The binder, a nanobody, covers a helical surface of an IDEAL domain-containing protein from Bacillaceae, where hydrophobic side chains lie among polar and charged ones. All structures and binding effects described here are computed, and none has been measured.

Target sequence: MKRENSFAELTKASLENTQQKDKFIQSVYIDLLIQEALLKEKRRVIKEKIDEAIDQCDRESFFLLAKQLTEIEEQLNA

Starting binder: QVQLVESGGGLVQAGGSLRLSCAASGFIFSVASMGWYRQAPGKQRELVAAINSRGTLEYGDSVKGRFTISRGNAKNTVYLQMNSLSVEDTAVYYCARITGGYVGGGIGIGVAYWGQGTQVTVSS

Computed backbone of the complex, before any changes:
Amino acid sequence: MKRENSFAELTKASLENTQQKDKFIQSVYIDLLIQEALLKEKRRVIKEKIDEAIDQCDRESFFLLAKQLTEIEEQLNA
Amino acid sequence: QVQLVESGGGLVQAGGSLRLSCAASGFIFSVASMGWYRQAPGKQRELVAAINSRGTLEYGDSVKGRFTISRGNAKNTVYLQMNSLSVEDTAVYYCARITGGYVGGGIGIGVAYWGQGTQVTVSS
């Protein structure tokens, strides 16, 4: 005898829906981790360029790079 | 600063189609999760569609099969193709930058930044 929406069928459908939402949530968190890693690498490069600007007494480059560093740190703290 | 600018809204007859665009700036778009939300008068804002950087998708139940979210990383733009529109789709549609969050005591998603919204009106 066949019953529609048996307990096993309802449980299976609920599990599949939950797995889909979990996969999307996981993908969002993976994107956040990748973005953090990219911003941290940009920060490292900018800090190296700031050190070079200081060594060369290049005030204009220093101020531009300092502004860029501030923008990167705001994104990292967001 | 983050900017999300929606376009493509307007008036359309029931059964018709409309394509929304959202131009994004101020963050690394290529690895961002993006979404479209909507708010009808007197109702709460609800998720319509979301997409991560790798193309993983989520749709609201009422739009599944009719709406398609996509992204163009070269133009830093998220799109929403809306087909088979009905009066119930009338709302302000918002572009959103999606982030992690806590919902009902568990891990979920939330919105870090909202656009200003674009009106979609479906006439019968």
């Amino acid at each position: 005898m066949k019953r529609e929406n048996s307990f096993a069928e309802l449980t299976k459908a609920s599990l599949e829906n939950t797995q889909q939402k979990d996969k999307f949530i996981q993908s969002v968190y993976i994107d956040l981790l990748i973005q953090e890693a990219l911003l941290k690498e940009k920060r490292r490069v900018i800090k190296e360029k700031i050190d070079e600007a200081i060594d060369q007494c290049d005030r204009e480059s220093f101020f531009l790079l300092a502004k860029q560093l501030t923008e990167i740190e705001e994104q990292l703290n967001a | 600063q983050v900017q999300l600018v929606e376009s493509g809204g307007g008036l359309v007859q029931a059964g018709g189609s409309l394509r929304l665009s959202c131009a994004a700036s101020g963050f690394i778009f290529s690895v961002a999760s993006m979404g479209w939300y909507r708010q009808a008068p007197g109702k709460q804002r609800e998720l319509v569609a979301a997409i991560n950087s790798r193309g993983t998708l989520e749709y609201g139940d009422s739009v599944k099969g009719r709406f398609t979210i996509s992204r163009g990383n070269a133009k830093n733009t998220v799109y929403l193709q809306m087909n088979s529109l009905s009066v119930e789709d009338t709302a302000v549609y918002y572009c959103a930058r999606i982030t992690g969050g806590y919902v009902g005591g568990g891990i979920g998603i939330g919105v870090a930044y909202w656009g200003q919204g674009t009106q979609v009106t479906v006439s019968s």

Numbering runs sequentially along each chain rather than by an antibody scheme. At the start, the binder's CDR2 loop lies along the target from Q20 to D31, CDR1 reaches from V28 to L39, and CDR3 meets target F24, I25, V28, Y29 and Q35. Each candidate is built on, and compared with, the current lead, the best design so far.

Problem: Should I prioritize V31K when choosing which binders to make?

Solution: No, predicted binding falls. Binder V31 in CDR1 nestles against target I34, Q35 and L38, whereas the lysine variant cannot be placed reliably. A long, charged side chain probably suits this largely hydrophobic patch poorly, and valine stays.

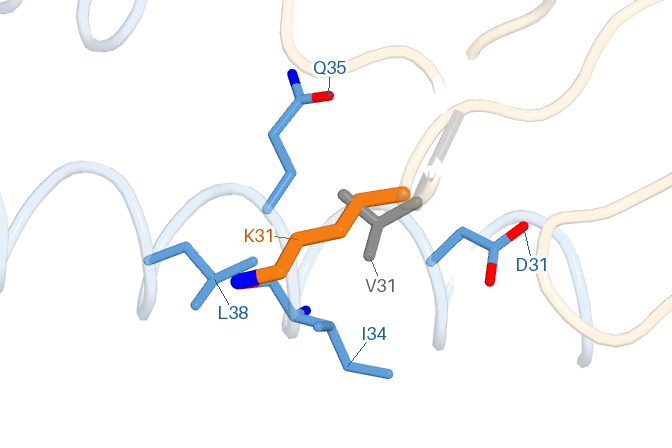
V31K laid onto the earlier pose, with the old side chain gray, the new one orange, and target D31, I34, Q35 and L38 blue. Here and below, any dashes link polar atoms that lie close in one sampled model; the text counts only contacts that most of the models share.

Problem: Which direction does binding move with G100L?

Solution: Upward, by prediction, making this the current lead. The CDR3 glycine only grazes target V28, Y29 and L32, while leucine packs against all three and I25. Covering this hydrophobic patch apparently outweighs the losses at target Y29: backbone hydrogen bonds from binder G101 and G108, and packing from I107.

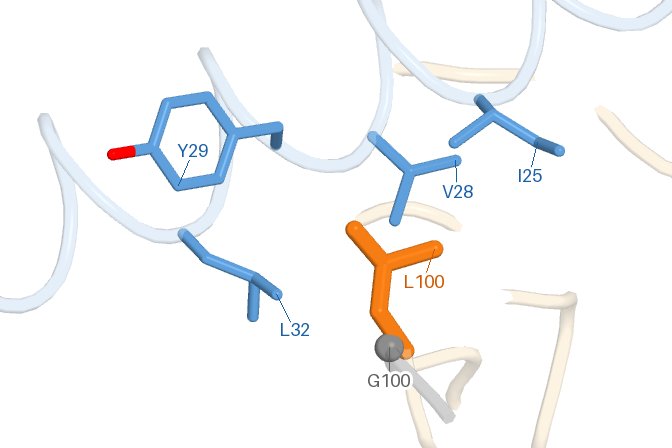
G100L with target I25, V28, Y29 and L32.

Problem: Does the I109F variant hold onto the target as well as the current lead?

Solution: No, it is predicted to hold on less well and is set aside. Binder I109 in CDR3 rests against target F24 and I25. With phenylalanine the model finds no dependable arrangement, perhaps because the rigid ring needs too much room.

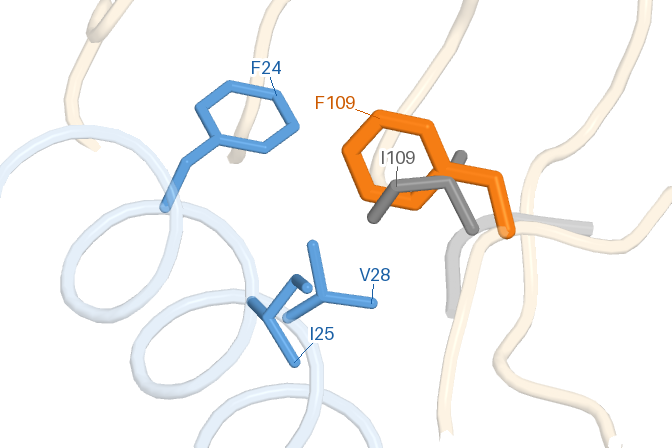
I109F with target F24, I25 and V28.

Problem: For binding to the target, is S33N an upgrade or a downgrade?

Solution: A predicted downgrade, so serine stays. Binder S33 in CDR1 sits against target V28 and hydrogen-bonds to D31. Asparagine touches both but lacks the bond, while binder T56 and I98 lose their packing against target S27 and V28, respectively. The site seems to favor a small hydroxyl side chain.

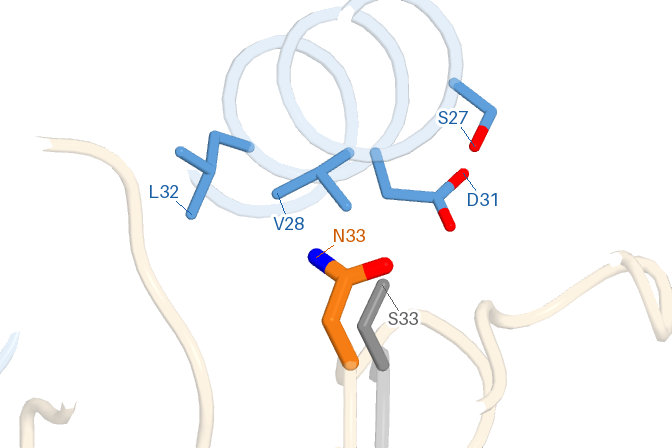
S33N with target S27, V28, D31 and L32.

Problem: Does R97N deserve priority among binders to make?

Solution: Not particularly; predicted binding is about unchanged, and arginine stays. In the current lead, this CDR3 residue only brushes target L32 and Q35, so asparagine probably sacrifices little by making no lasting contact. Binder T56 also stops packing against target S27.

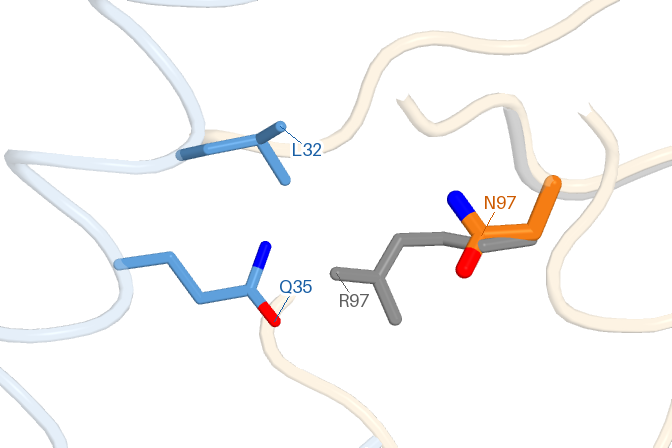
R97N with target L32 and Q35.

Problem: Which way does R97Y move binding?

Solution: Downward in the prediction, so it is dropped. Tyrosine skims target L32 and Q35 much as arginine does. Binder T56 loses its packing against target S27, but that also happens with the neutral R97N, so the contacts do not explain the decline.

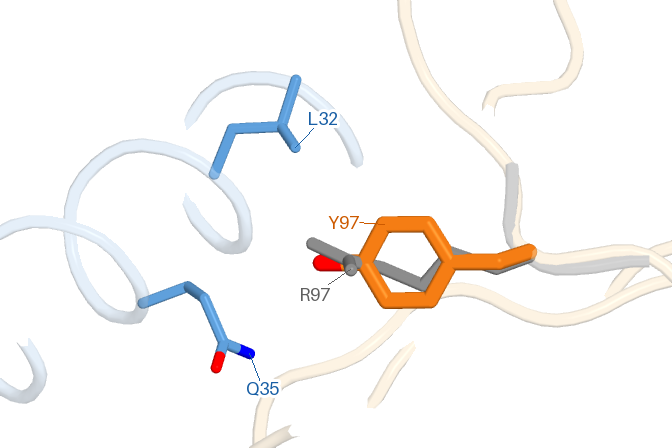
R97Y with target L32 and Q35, the old binder laid onto the new pose.

Problem: Does the I98V variant grip the target as well as before?

Solution: Yes, about as well in the model, though it is not carried forward. Both CDR3 side chains lean on target V28, suggesting that isoleucine's extra carbon is dispensable. Elsewhere, binder N52 shifts its hydrogen bond to the backbone of target S27, the binder L57 backbone gains one to target Q20, and binder I28 loses contact with target L38.

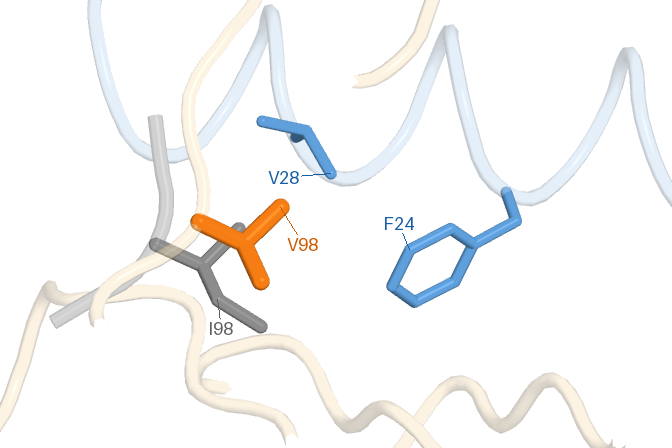
I98V with target F24 and V28.

Problem: Is Y113D an upgrade or a downgrade for binding?

Solution: Neither; it is a predicted sideways move, and tyrosine stays. Binder Y113 in CDR3 hardly reaches target A78, and aspartate makes no consistent contact. This peripheral position seems to contribute little in the current lead.

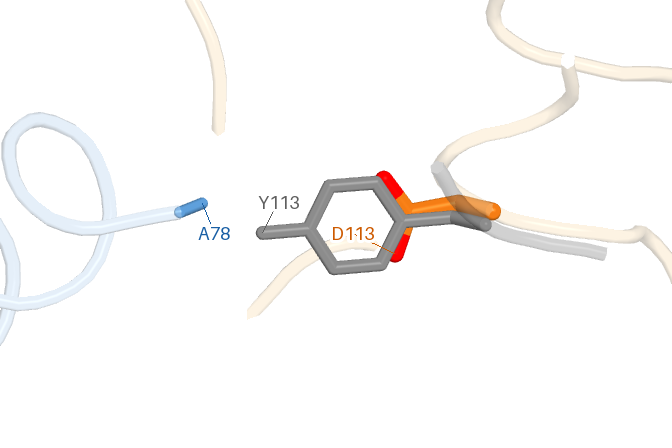
Y113D with target A78.

Problem: Should I prioritize making T99F?

Solution: No, binding is expected to fall, so threonine remains. Binder T99 in CDR3 lightly touches target V28 and L32, and the phenylalanine variant has no trustworthy placement. Light contact need not mean spare room: the ring may crowd the interface or reshape the loop.

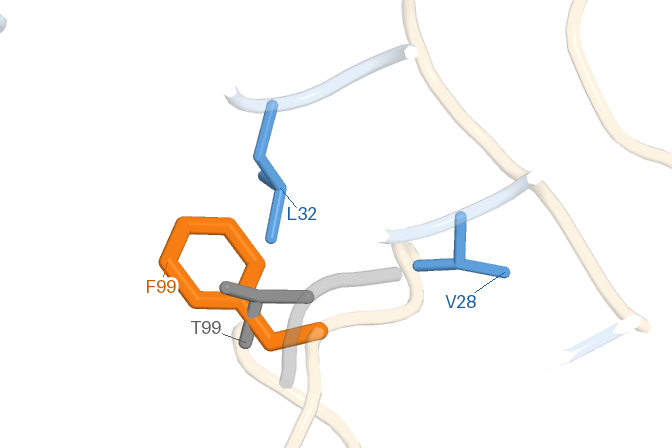
T99F with target V28 and L32.

Problem: Which direction does binding move with A32R/R97L?

Solution: Nowhere much; the prediction stays flat, and neither replacement is kept. In CDR1, an alanine that grazes target D31 becomes an arginine that lies against target L32 and Q35 and hydrogen-bonds to Q35. Meanwhile, binder position 97 loses its faint contacts with that pair, and binder S33 and T56 stop packing against target V28 and S27, respectively. Gains and losses may cancel.

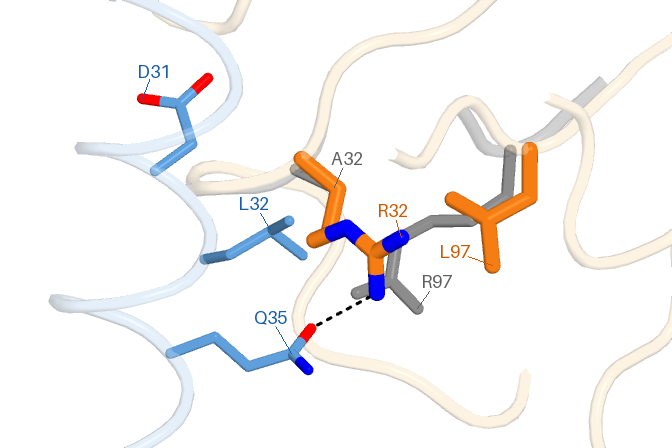
A32R/R97L with target D31, L32 and Q35.

Problem: Does the N52S variant hold onto the target as well as before?

Solution: Yes, and even better by prediction, so it becomes the current lead. Serine preserves this CDR2 position's packing and hydrogen bond with target S27, and binder R54 now makes both kinds of contact with S27 too. The smaller side chain may let the loop settle more snugly.

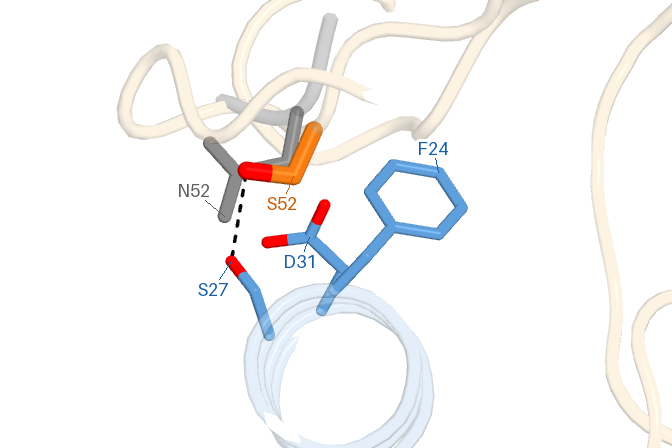
N52S with target F24, S27 and D31.

Problem: For binding, is F27M/R97K an upgrade or a downgrade?

Solution: A predicted upgrade, and both replacements enter the current lead. Binder K97 hydrogen-bonds to target Q35, which arginine only brushes in the preceding lead. In CDR1, methionine remains as marginal to target Q75 as phenylalanine. The new bond is a plausible contributor, but neither replacement is tested alone, so the credit belongs to the pair.

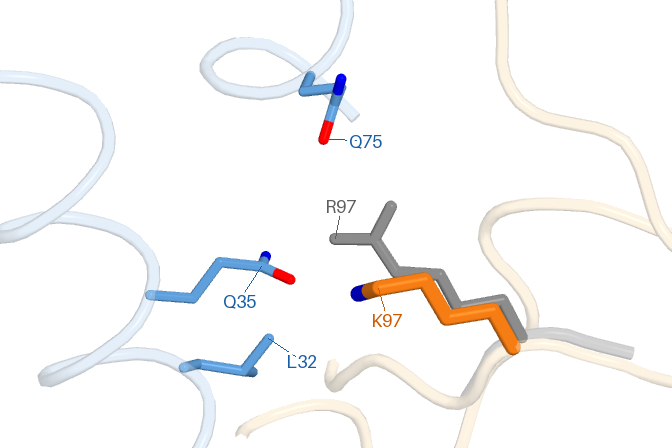
R97K with target L32, Q35 and Q75.

Problem: Should M27N take priority when choosing what to make?

Solution: No, predicted binding falls sharply, and methionine stays. Beyond this residue's slight touch on target Q75, binder V2 and G26 lose their contacts with Q75, and binder Y113 leaves target A78. New CDR1 contacts with target D31 and Q35 do not compensate. A large hydrophobic residue here, whether methionine or phenylalanine, may support the loop's shape.

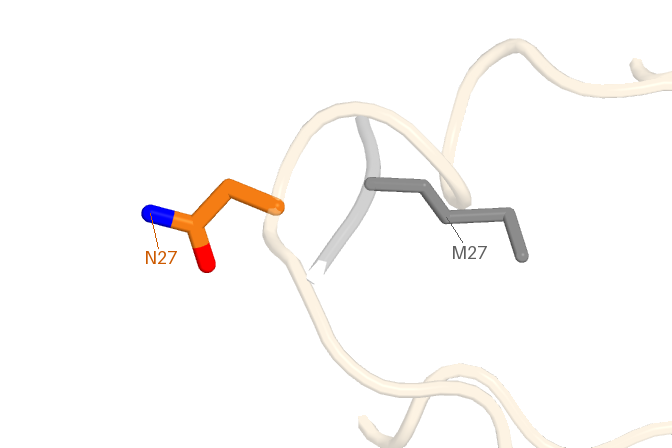
M27N, the old binder laid onto the new pose, with no target residue close enough to draw.

Problem: Which way does binding go with I109P?

Solution: It stays roughly level in the model, and isoleucine is retained. Proline exchanges packing against target F24 for a glancing contact with I25. Binder R54 gains a salt bridge to target D31 and a hydrogen bond to the target S27 backbone, which may offset the loss.

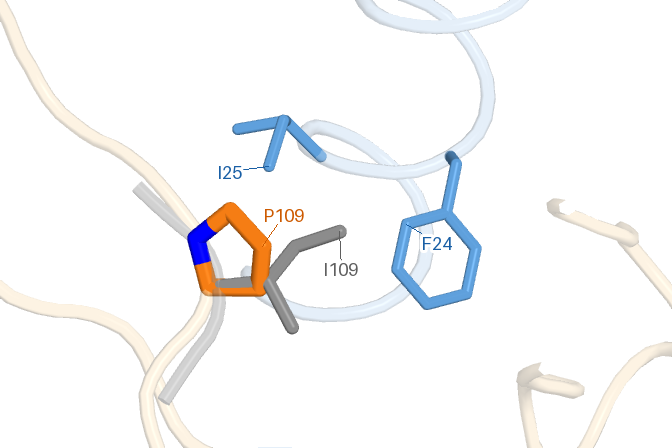
I109P with target F24 and I25.

Problem: Does the L57I variant hold on as well as the current lead?

Solution: Yes, about as well by prediction, without displacing it. Binder L57 in CDR2 hydrogen-bonds through its backbone to target Q20, whereas isoleucine merely skims Q20 and F24. Again, binder R54 gains a salt bridge to target D31 and a bond to the target S27 backbone, possibly compensating.

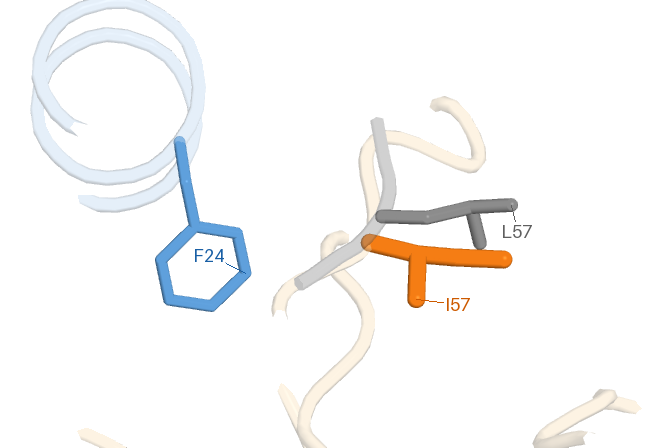
L57I with target F24.

Problem: Is E58K a binding upgrade or downgrade?

Solution: Neither, according to the prediction, so glutamate stays. Both CDR2 side chains lie against target F24, although the variant loses the backbone bond from binder L57 to target Q20. Tolerance of a charge reversal suggests that the ring mainly meets the side chain's hydrocarbon portion.

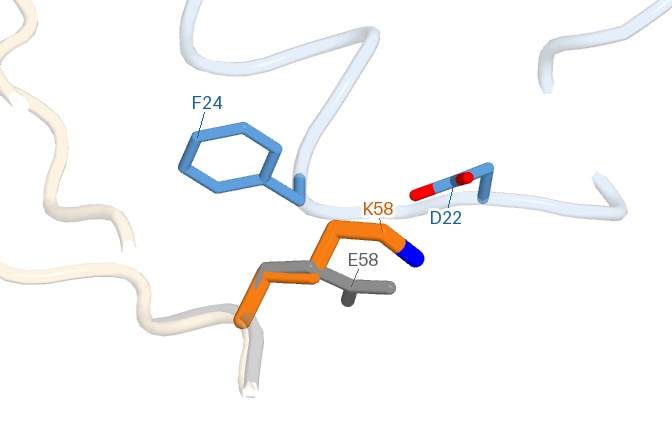
E58K with target D22 and F24, the old binder laid onto the new pose.

Problem: Should I prioritize S53F/T56V?

Solution: No, predicted binding drops steeply, and the pair is discarded. Both CDR2 replacements remove a hydroxyl. Binder F53 keeps its backbone bond to target D31 but puts a ring against that charged residue in place of serine's side-chain bond. Binder V56 still packs against target F24 and S27 but loses threonine's bond to S27. These polar losses probably matter, though their shares cannot be separated.

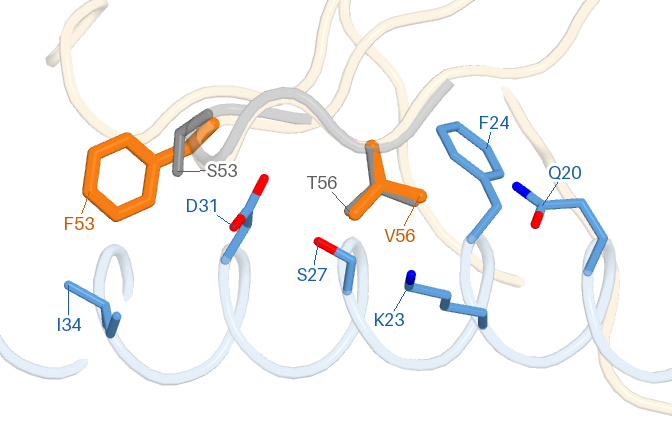
S53F/T56V with target Q20, K23, F24, S27, D31 and I34.

Problem: Which direction does binding move with L57T?

Solution: Nowhere; computed binding is about the same, and leucine stays. The backbone bond to target Q20 survives, while binder T56 loses its hydrogen bond to target S27. Together with L57I, this suggests that the side chain at binder position 57 matters little.

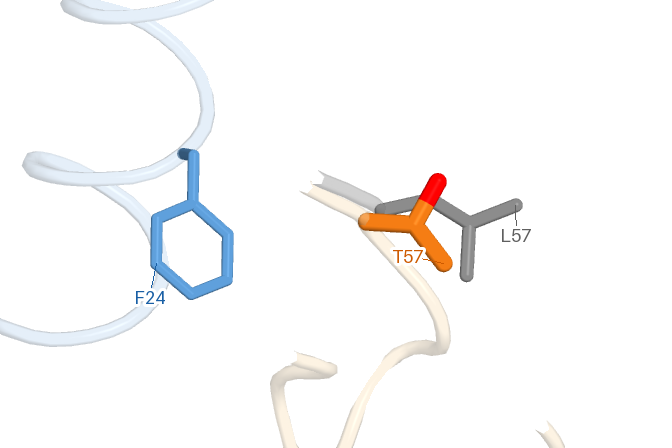
L57T with target F24.

The best design overall carries F27M/N52S/R97K/G100L and is predicted to bind far better than the start.

Final binder: QVQLVESGGGLVQAGGSLRLSCAASGMIFSVASMGWYRQAPGKQRELVAAISSRGTLEYGDSVKGRFTISRGNAKNTVYLQMNSLSVEDTAVYYCAKITLGYVGGGIGIGVAYWGQGTQVTVSS

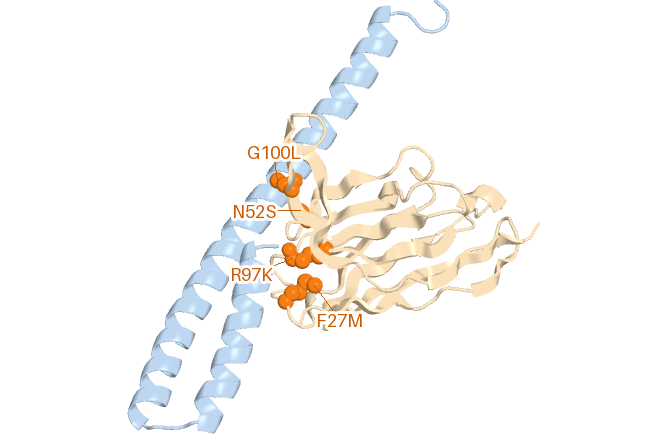
The whole final complex, with the target pale blue, the binder pale orange, and side chains that differ from the start as orange spheres.

The predictions favor a binder that covers the helix's hydrophobic patches with aliphatic side chains. Binder L100 spans target I25, V28, Y29 and L32, while binder V31 and I28 together cover target I34, L38 and L39. Either isoleucine or valine serves at binder position 98 against target V28.

For target S27 and D31, the predictions favor small hydroxyl-bearing partners: binder S33, S52, S53 and T56. They also favor binder K97, bonded to target Q35, in combination with a hydrophobic M27. Binder positions 57, 58 and 113 tolerate the replacements tried, as does 109 with proline.

The modelled results argue against lysine at binder position 31, asparagine at 27 or 33, aromatic rings at 97, 99 or 109, and exchanging the hydroxyl side chains at 53 and 56 together for hydrophobic ones.